# Designing a minibinder for the Kablunavirus minor tail protein

The target is the Kablunavirus minor tail protein, or possibly one domain of it: MIATIDTPATGTVTAQFDTMGEASEWIVDVVRAQYGPSRDGVRITGEGLRGELEDDTYGVIGTWSLA

Starting binder: SLASKLKTIEVSKEIIDGLLYSVFRAKVENISVLVRVAQHGNGLIIDLFVFRDGELLKMDVNTRPADKKYTDEDKYEIGRGLIEDALREVDASQ

Predicted complex (target, then binder):
Amino acid sequence: MIATIDTPATGTVTAQFDTMGEASEWIVDVVRAQYGPSRDGVRITGEGLRGELEDDTYGVIGTWSLA
Amino acid sequence: SLASKLKTIEVSKEIIDGLLYSVFRAKVENISVLVRVAQHGNGLIIDLFVFRDGELLKMDVNTRPADKKYTDEDKYEIGRGLIEDALREVDASQ
Repeated sequence: MIATIDTPATGTVTAQFDTMGEASEWIVDVVRAQYGPSRDGVRITGEGLRGELEDDTYGVIGTWSLA
Repeated sequence: SLASKLKTIEVSKEIIDGLLYSVFRAKVENISVLVRVAQHGNGLIIDLFVFRDGELLKMDVNTRPADKKYTDEDKYEIGRGLIEDALREVDASQ
């Protein structure tokens, strides 16, 4: 299963996992490492196998997906 | 209803990127819910993942203002409430 993150800061980054749980946690870990765990950091949302990264100031700044 | 069938919540702790998270897991029928909670500075970090048969239904990762030092019991109540809300949301969508 392939996780993808696409942001201006990271570009398109992919990784492969055995489970969807591992893949979804990896998405959070990458975003958190890039933008930090502060309360003003990036929110990650989505329903199903794709979603958005949203900055409080700049709005949607990227996407994530699982395949 | 799925929420009415919630019996137990598995509680554990994990260190992720230097922060101590309280981790709450529940499984009701084919629905699994994972909540992770940590306090960092003036923020309360809350990660929510909802799965059906191992497939991700929902991800919601955010930080709320922290108005006090949150105890383990405070974090458990947040986790339980989010798990119950997630189960009710799945019920409403089916």

All structures and binding effects described here are predicted by computer, not measured in a laboratory.

## 1. G54M

What happens when Gly54, in a binder loop, becomes methionine?

Prediction: Binding is about the same as for the starting design, which remains the incumbent, the best design so far. Glycine grazes target Met20, whereas methionine rests against target Thr19. Elsewhere, binder Arg36 loses its salt bridges to target Glu25 and Asp29, and binder Ile45 leaves target Pro37. The gain and losses may cancel.

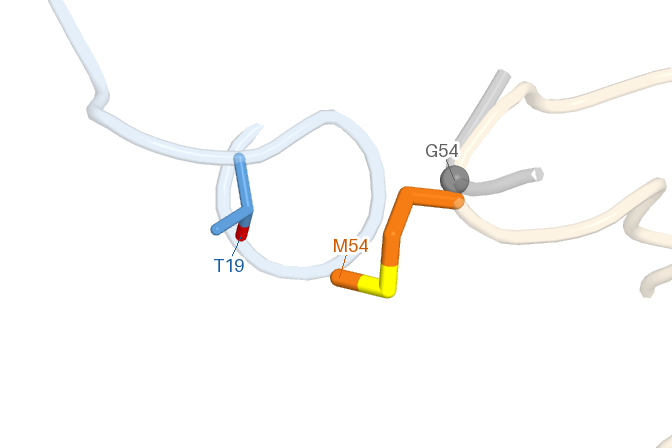
G54M beside target Thr19, with the old side chain gray, the new one orange and the target blue. The close-ups each come from a single predicted structure, whose polar contacts are dashed; the discussion ignores those that don't recur across predictions.

## 2. D60A

How does alanine compare with Asp60 on the binder's fifth strand?

Prediction: The substitution is expected to weaken binding greatly and is dropped. Asp60 forms a salt bridge with target Arg43, and the mutant cannot be placed reliably on the target. Alanine may be a poor neighbor for that charged side chain.

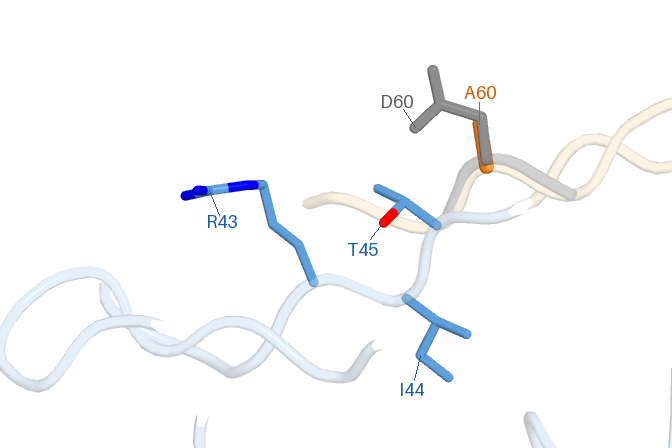
D60A with target Arg43, Ile44 and Thr45.

## 3. H40L and V61F

What follows from leucine at binder position 40 and phenylalanine at 61?

Prediction: By the model, this mutant is far less likely to bind, so the incumbent stays. Binder His40, on strand 3, touches target Pro37. Binder Val61, on strand 5, sits against target Val28 and Ile44 and shares a backbone hydrogen bond with the latter. The mutant has no dependable bound structure. Phenylalanine may crowd the strand pairing, but its effect cannot be separated from that of H40L.

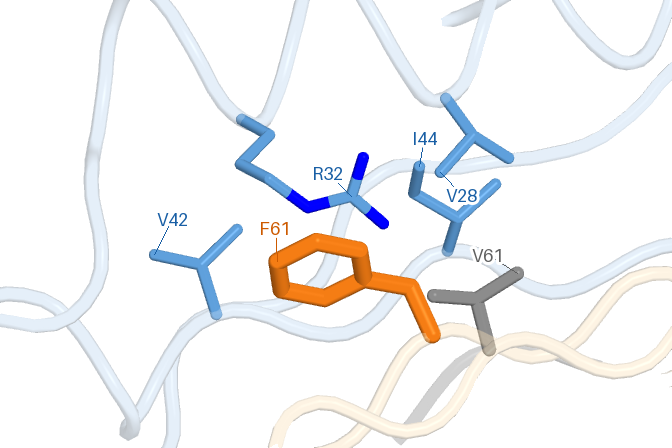
V61F among target Val28, Arg32, Val42 and Ile44.

## 4. D47E and M59K

What if binder Asp47 lengthens to glutamate while Met59 becomes lysine?

Prediction: Much weaker binding is predicted, and neither substitution is kept. Asp47, on strand 4, pairs with target Arg32, while Met59, on strand 5, lies against target Ser24, Ile44 and Trp64. No convincing complex emerges for the mutant. Lysine may bury a charge in a largely nonpolar patch, glutamate may misalign the salt bridge, or both.

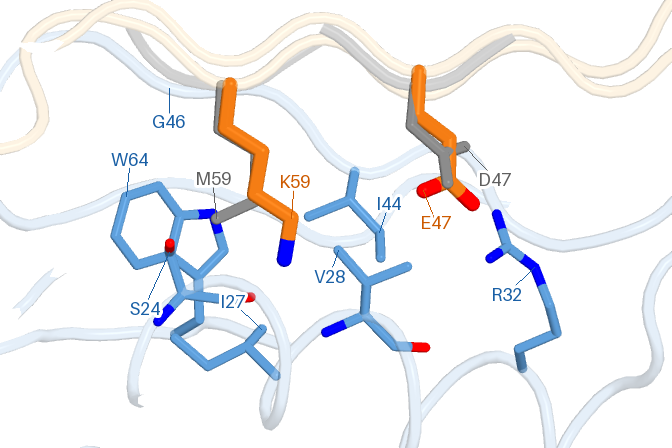
M59K and D47E laid onto the incumbent's pose, with target residues including Ser24, Arg32, Ile44 and Trp64.

## 5. K58Q

Does it matter if Lys58, on binder strand 5, becomes neutral glutamine?

Prediction: The mutant is less likely to bind, by the model, and is set aside. Lys58 only brushes target Gly46, Glu47 and Gly48, and the mutant's placement is uncertain, so the contacts do not explain the result. Lost long-range attraction to Glu47 is one possibility.

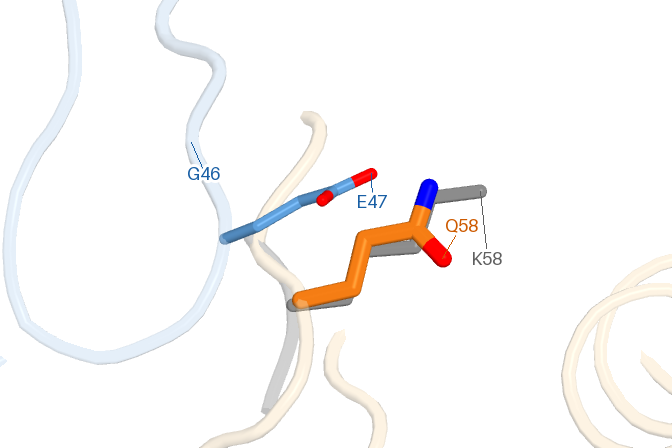
K58Q near target Gly46 and Glu47.

## 6. L57F

How does an aromatic ring fare in place of binder Leu57?

Prediction: Modelled binding is essentially unchanged, and leucine stays. Either residue at this strand 5 position makes a backbone hydrogen bond with target Gly48, which may be why the side chain matters little. Binder Arg36 loses its salt bridge to target Asp29 at no evident cost.

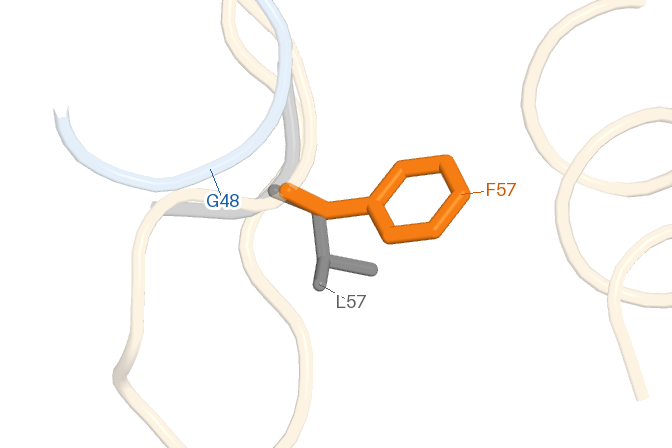
L57F next to target Gly48.

## 7. D60N and N62D

What does swapping the binder's Asp60 and Asn62 do?

Prediction: The swap leaves predicted binding about level and is not adopted. Asn60 lacks the salt bridge to target Arg43 and only skims target Ile44, while Asp62 touches Arg43 as Asn62 does. Unlike D60A, this mutant keeps a polar residue at 60 and an acid near the arginine, either of which could explain the tolerance.

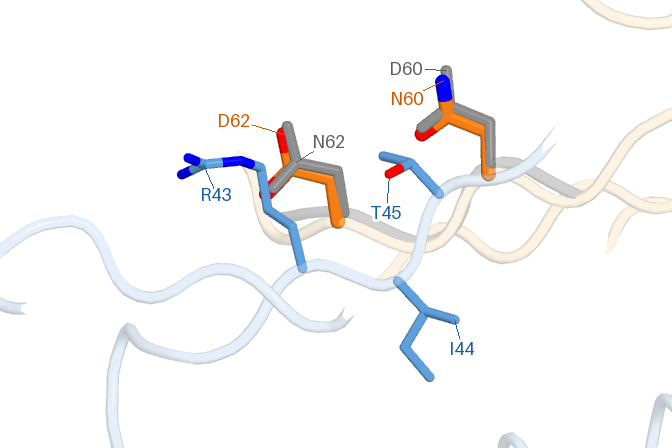
D60N and N62D with target Arg43, Ile44 and Thr45.

## 8. F51I

What is the effect of isoleucine in place of Phe51 on binder strand 4?

Prediction: F51I is predicted to weaken binding, so phenylalanine remains. Its ring lies over Gly21 in the target's helix, whereas the mutant finds no well-defined bound position. Glycine leaves the helix surface open, and a flat ring plausibly covers it better than a shorter, branched side chain.

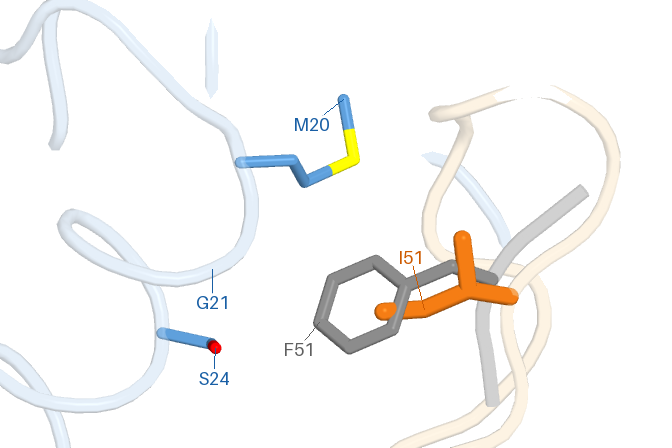
F51I facing target Met20, Gly21 and Ser24.

## 9. D17N and N42D

What happens when one binder loop loses an acid at position 17 and another gains one at 42?

Prediction: The pair is predicted to strengthen binding, and this mutant becomes the incumbent. Neither original residue has a lasting target contact. Now Asn17 hydrogen-bonds to the backbone of target Asp29 and touches target Ala33, while Asp42 forms a salt bridge with target Arg39. Moving negative charge from an acidic neighborhood to a basic one probably helps, though neither substitution can be credited alone.

Elsewhere, binder Ile16 reaches target Asp29, and binder Leu56 trades contact with target Leu66 for a backbone hydrogen bond to target Gly48. Binder Glu89 no longer sits near the like-charged target Glu47. Binder Asp60 loses its salt bridge, suggesting that this bond alone does not explain D60A.

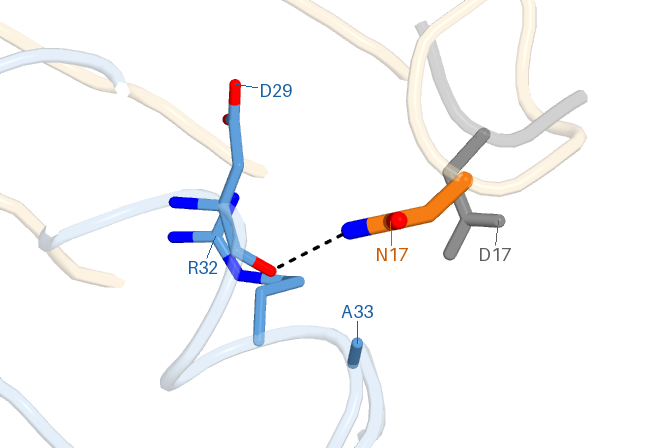
D17N alongside target Asp29, Arg32 and Ala33.

## 10. E55Q

Does removing the charge from binder Glu55 make a difference?

Prediction: Computed binding hardly moves, and the incumbent stands. Glutamine at this strand 5 position settles against target Met20, which glutamate only grazes in the incumbent. The closer contact apparently adds little.

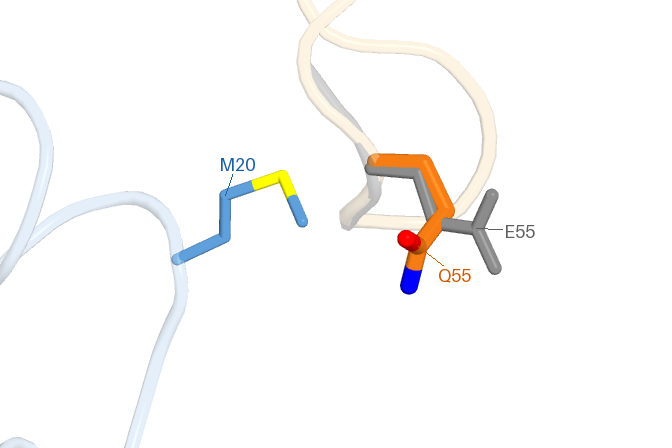
E55Q beside target Met20.

## 11. V61Y

How does the binder respond to tyrosine in place of Val61?

Prediction: Binding becomes far less likely in the model, and the substitution is rejected. Valine fits against target Val28 and Ile44, with its backbone bonded to Ile44; with tyrosine, no reliable complex is found. As suspected for phenylalanine, a large ring may hold the paired strands apart.

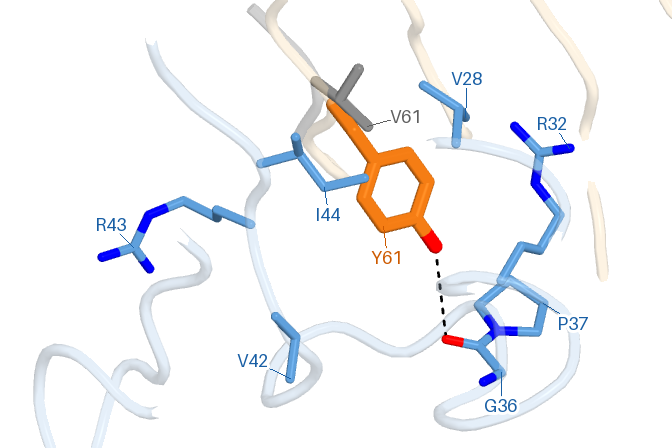
V61Y amid target residues including Val28, Arg32, Pro37 and Ile44.

## 12. Y21W

What if Tyr21, on binder strand 2, becomes tryptophan?

Prediction: Weaker binding is expected, so tyrosine is retained. Tyr21 hydrogen-bonds to target Arg32, whereas tryptophan only leans against it. Binder Ile16 also leaves target Asp29, binder Leu56 loses its bond to target Gly48, and close approach between acids shifts from binder Glu14 and target Glu25 to binder Glu89 and target Glu47. The larger ring may disturb the overall fit.

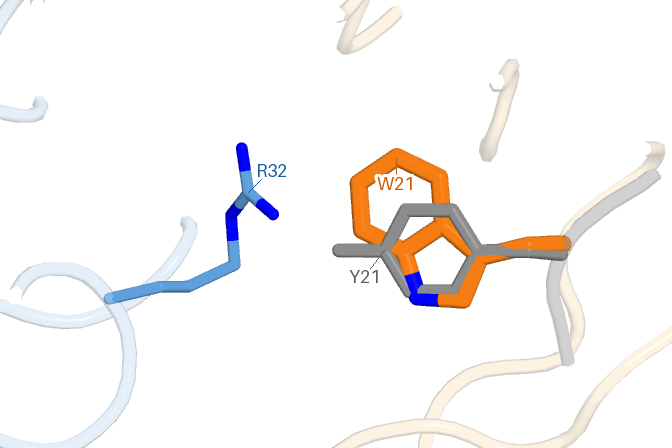
Y21W with target Arg32.

## 13. N62Y

What does tyrosine do in place of Asn62 on binder strand 5?

Prediction: This mutant is more likely to bind, by the model, and takes over as the incumbent. Both residues touch target Arg43, but an aromatic ring probably offers arginine a broader, electron-rich surface. The salt bridge from binder Asp60 to the same arginine also returns.

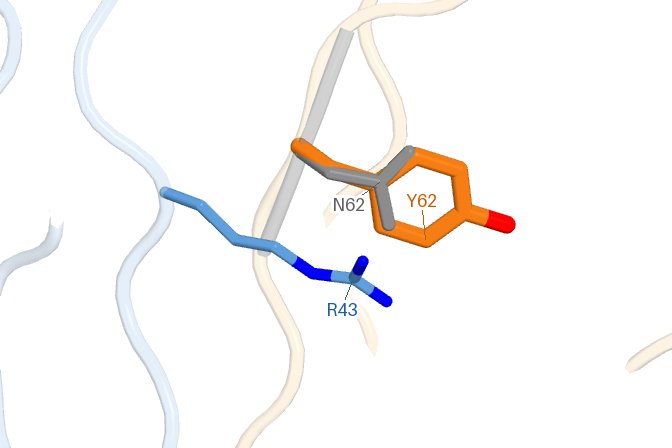
N62Y next to target Arg43.

## 14. V61A

What comes of trimming binder Val61 to alanine?

Prediction: V61A is predicted to strengthen binding greatly and joins the incumbent. Alanine keeps the contacts with target Val28 and Ile44, including the backbone hydrogen bond. Binder Met59 shifts from target Ile44 to Ile27, and binder Thr63 reaches target Ser38. A smaller side chain may let the strand sit closer, consistent with the results for phenylalanine and tyrosine. Binder Tyr21 loses its hydrogen bond to target Arg32, so that bond appears dispensable.

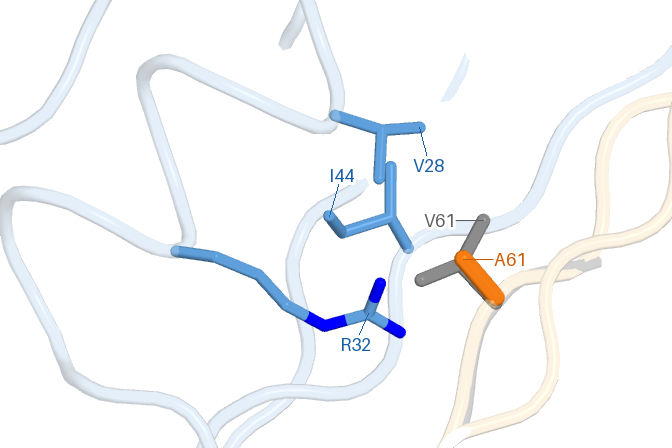
V61A with target Val28, Arg32 and Ile44.

## 15. L34R and M59S

How does the binder fare with arginine at 34 and serine at 59?

Prediction: Together they weaken modelled binding, and the incumbent holds. On strand 3, Arg34 turns leucine's contact with target Glu25 into a salt bridge. Ser59 keeps the backbone bond to target Gly46 but gives up methionine's contacts with target Ser24, Ile27, Val28 and Trp64. The lost nonpolar burial may outweigh the new charge pair, although neither substitution is tested alone.

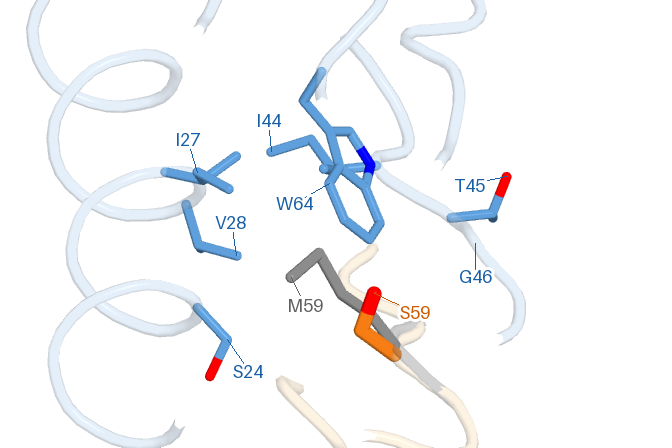
M59S with target residues including Ser24, Ile27, Val28 and Trp64.

## 16. G43V and M59I

What about branched side chains at binder positions 43 and 59?

Prediction: The mutant is about as likely to bind as the incumbent, by the model, and is not carried forward. Val43, on strand 4, meets target Ser38 and Arg39, where glycine only skims Arg39, but binder Thr63 loses those same partners. Ile59 touches target Ser24, Ile44 and Trp64 and keeps the bond to Gly46. Contacts seem mostly redistributed, with isoleucine preserving a nonpolar filling.

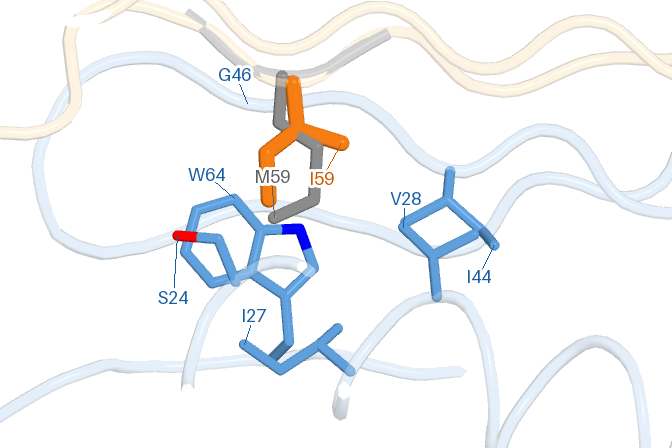
M59I with target residues including Ser24, Ile44, Gly46 and Trp64.

## 17. R36L and L56M

What results when binder Arg36 becomes leucine and Leu56 becomes methionine?

Prediction: A large loss of binding is computed, and both are discarded. Arg36, on strand 3, bridges to target Glu25 and Asp29, while leucine makes no lasting contact. Binder Ile16, Asn17 and Leu34 also lose packing against the target helix. Met56 keeps leucine's contacts with target Met20 and Trp64, adding Ser24 and a backbone bond to Gly48. R36L is thus the likelier cause, though it is not isolated.

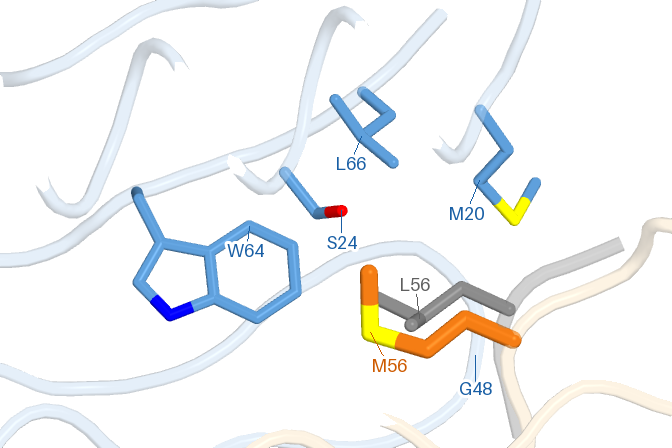
L56M among target Met20, Ser24, Gly48, Trp64 and Leu66.

## 18. R36L and F51L

What happens with leucine at both binder positions 36 and 51?

Prediction: The model makes this mutant far less likely to bind, leaving the incumbent in place. Leu36 again forfeits the salt bridges to target Glu25 and Asp29, and Leu51 scarcely reaches target Met20 or the Gly21 that phenylalanine covers. The backbone bond to target Gly48 passes from binder Leu57 to Leu56. Both substitutions plausibly loosen the hold on the helix, in unknown proportions.

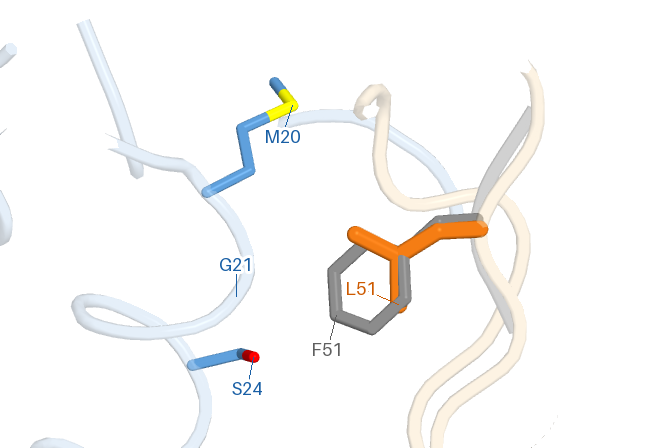
F51L facing target Met20, Gly21 and Ser24.

## What this target wants from a binder

The best design overall is mutant 14, which carries D17N, N42D, V61A and N62Y and is predicted to be far more likely to bind than the start.

Its sequence: SLASKLKTIEVSKEIINGLLYSVFRAKVENISVLVRVAQHGDGLIIDLFVFRDGELLKMDAYTRPADKKYTDEDKYEIGRGLIEDALREVDASQ

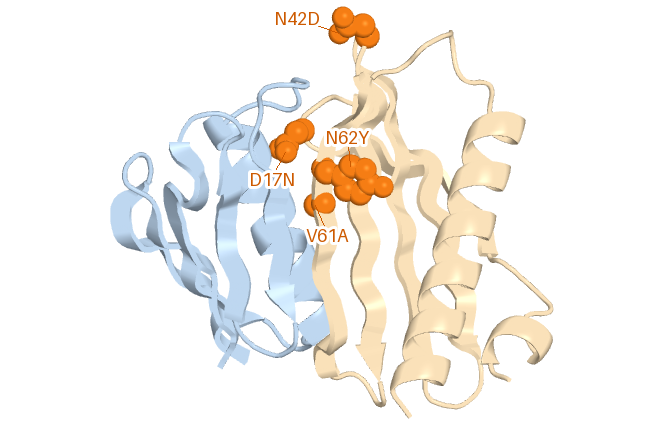
The final complex, with the target pale blue, the binder pale orange and the side chains that differ from the start as orange spheres.

The predictions favor a binder strand that pairs with the target backbone at Ile44, Gly46 and Gly48. On that strand, position 61 does best small: alanine beats valine, and aromatic rings are best avoided. Position 59 appears to need a sizable nonpolar residue, methionine or isoleucine, against target Trp64; lysine and serine fare poorly, though every test here involves a second substitution. Target Arg43 is best served by binder Tyr62 with Asp60 nearby. Alanine at binder position 60 and glutamine at 58 are disfavored.

Along the target helix, the predictions favor the flat ring of binder Phe51 over Gly21 and, judging from paired substitutions, the positive charge of binder Arg36 beside Glu25 and Asp29. Near target Arg32, the best design keeps Asp47 and has tyrosine rather than tryptophan at 21. In the binder loops, the preferred combination is neutral Asn17 near target Asp29 and acidic Asp42 near target Arg39. Extra contact alone, as at binder positions 54 and 55, brings no clear predicted gain.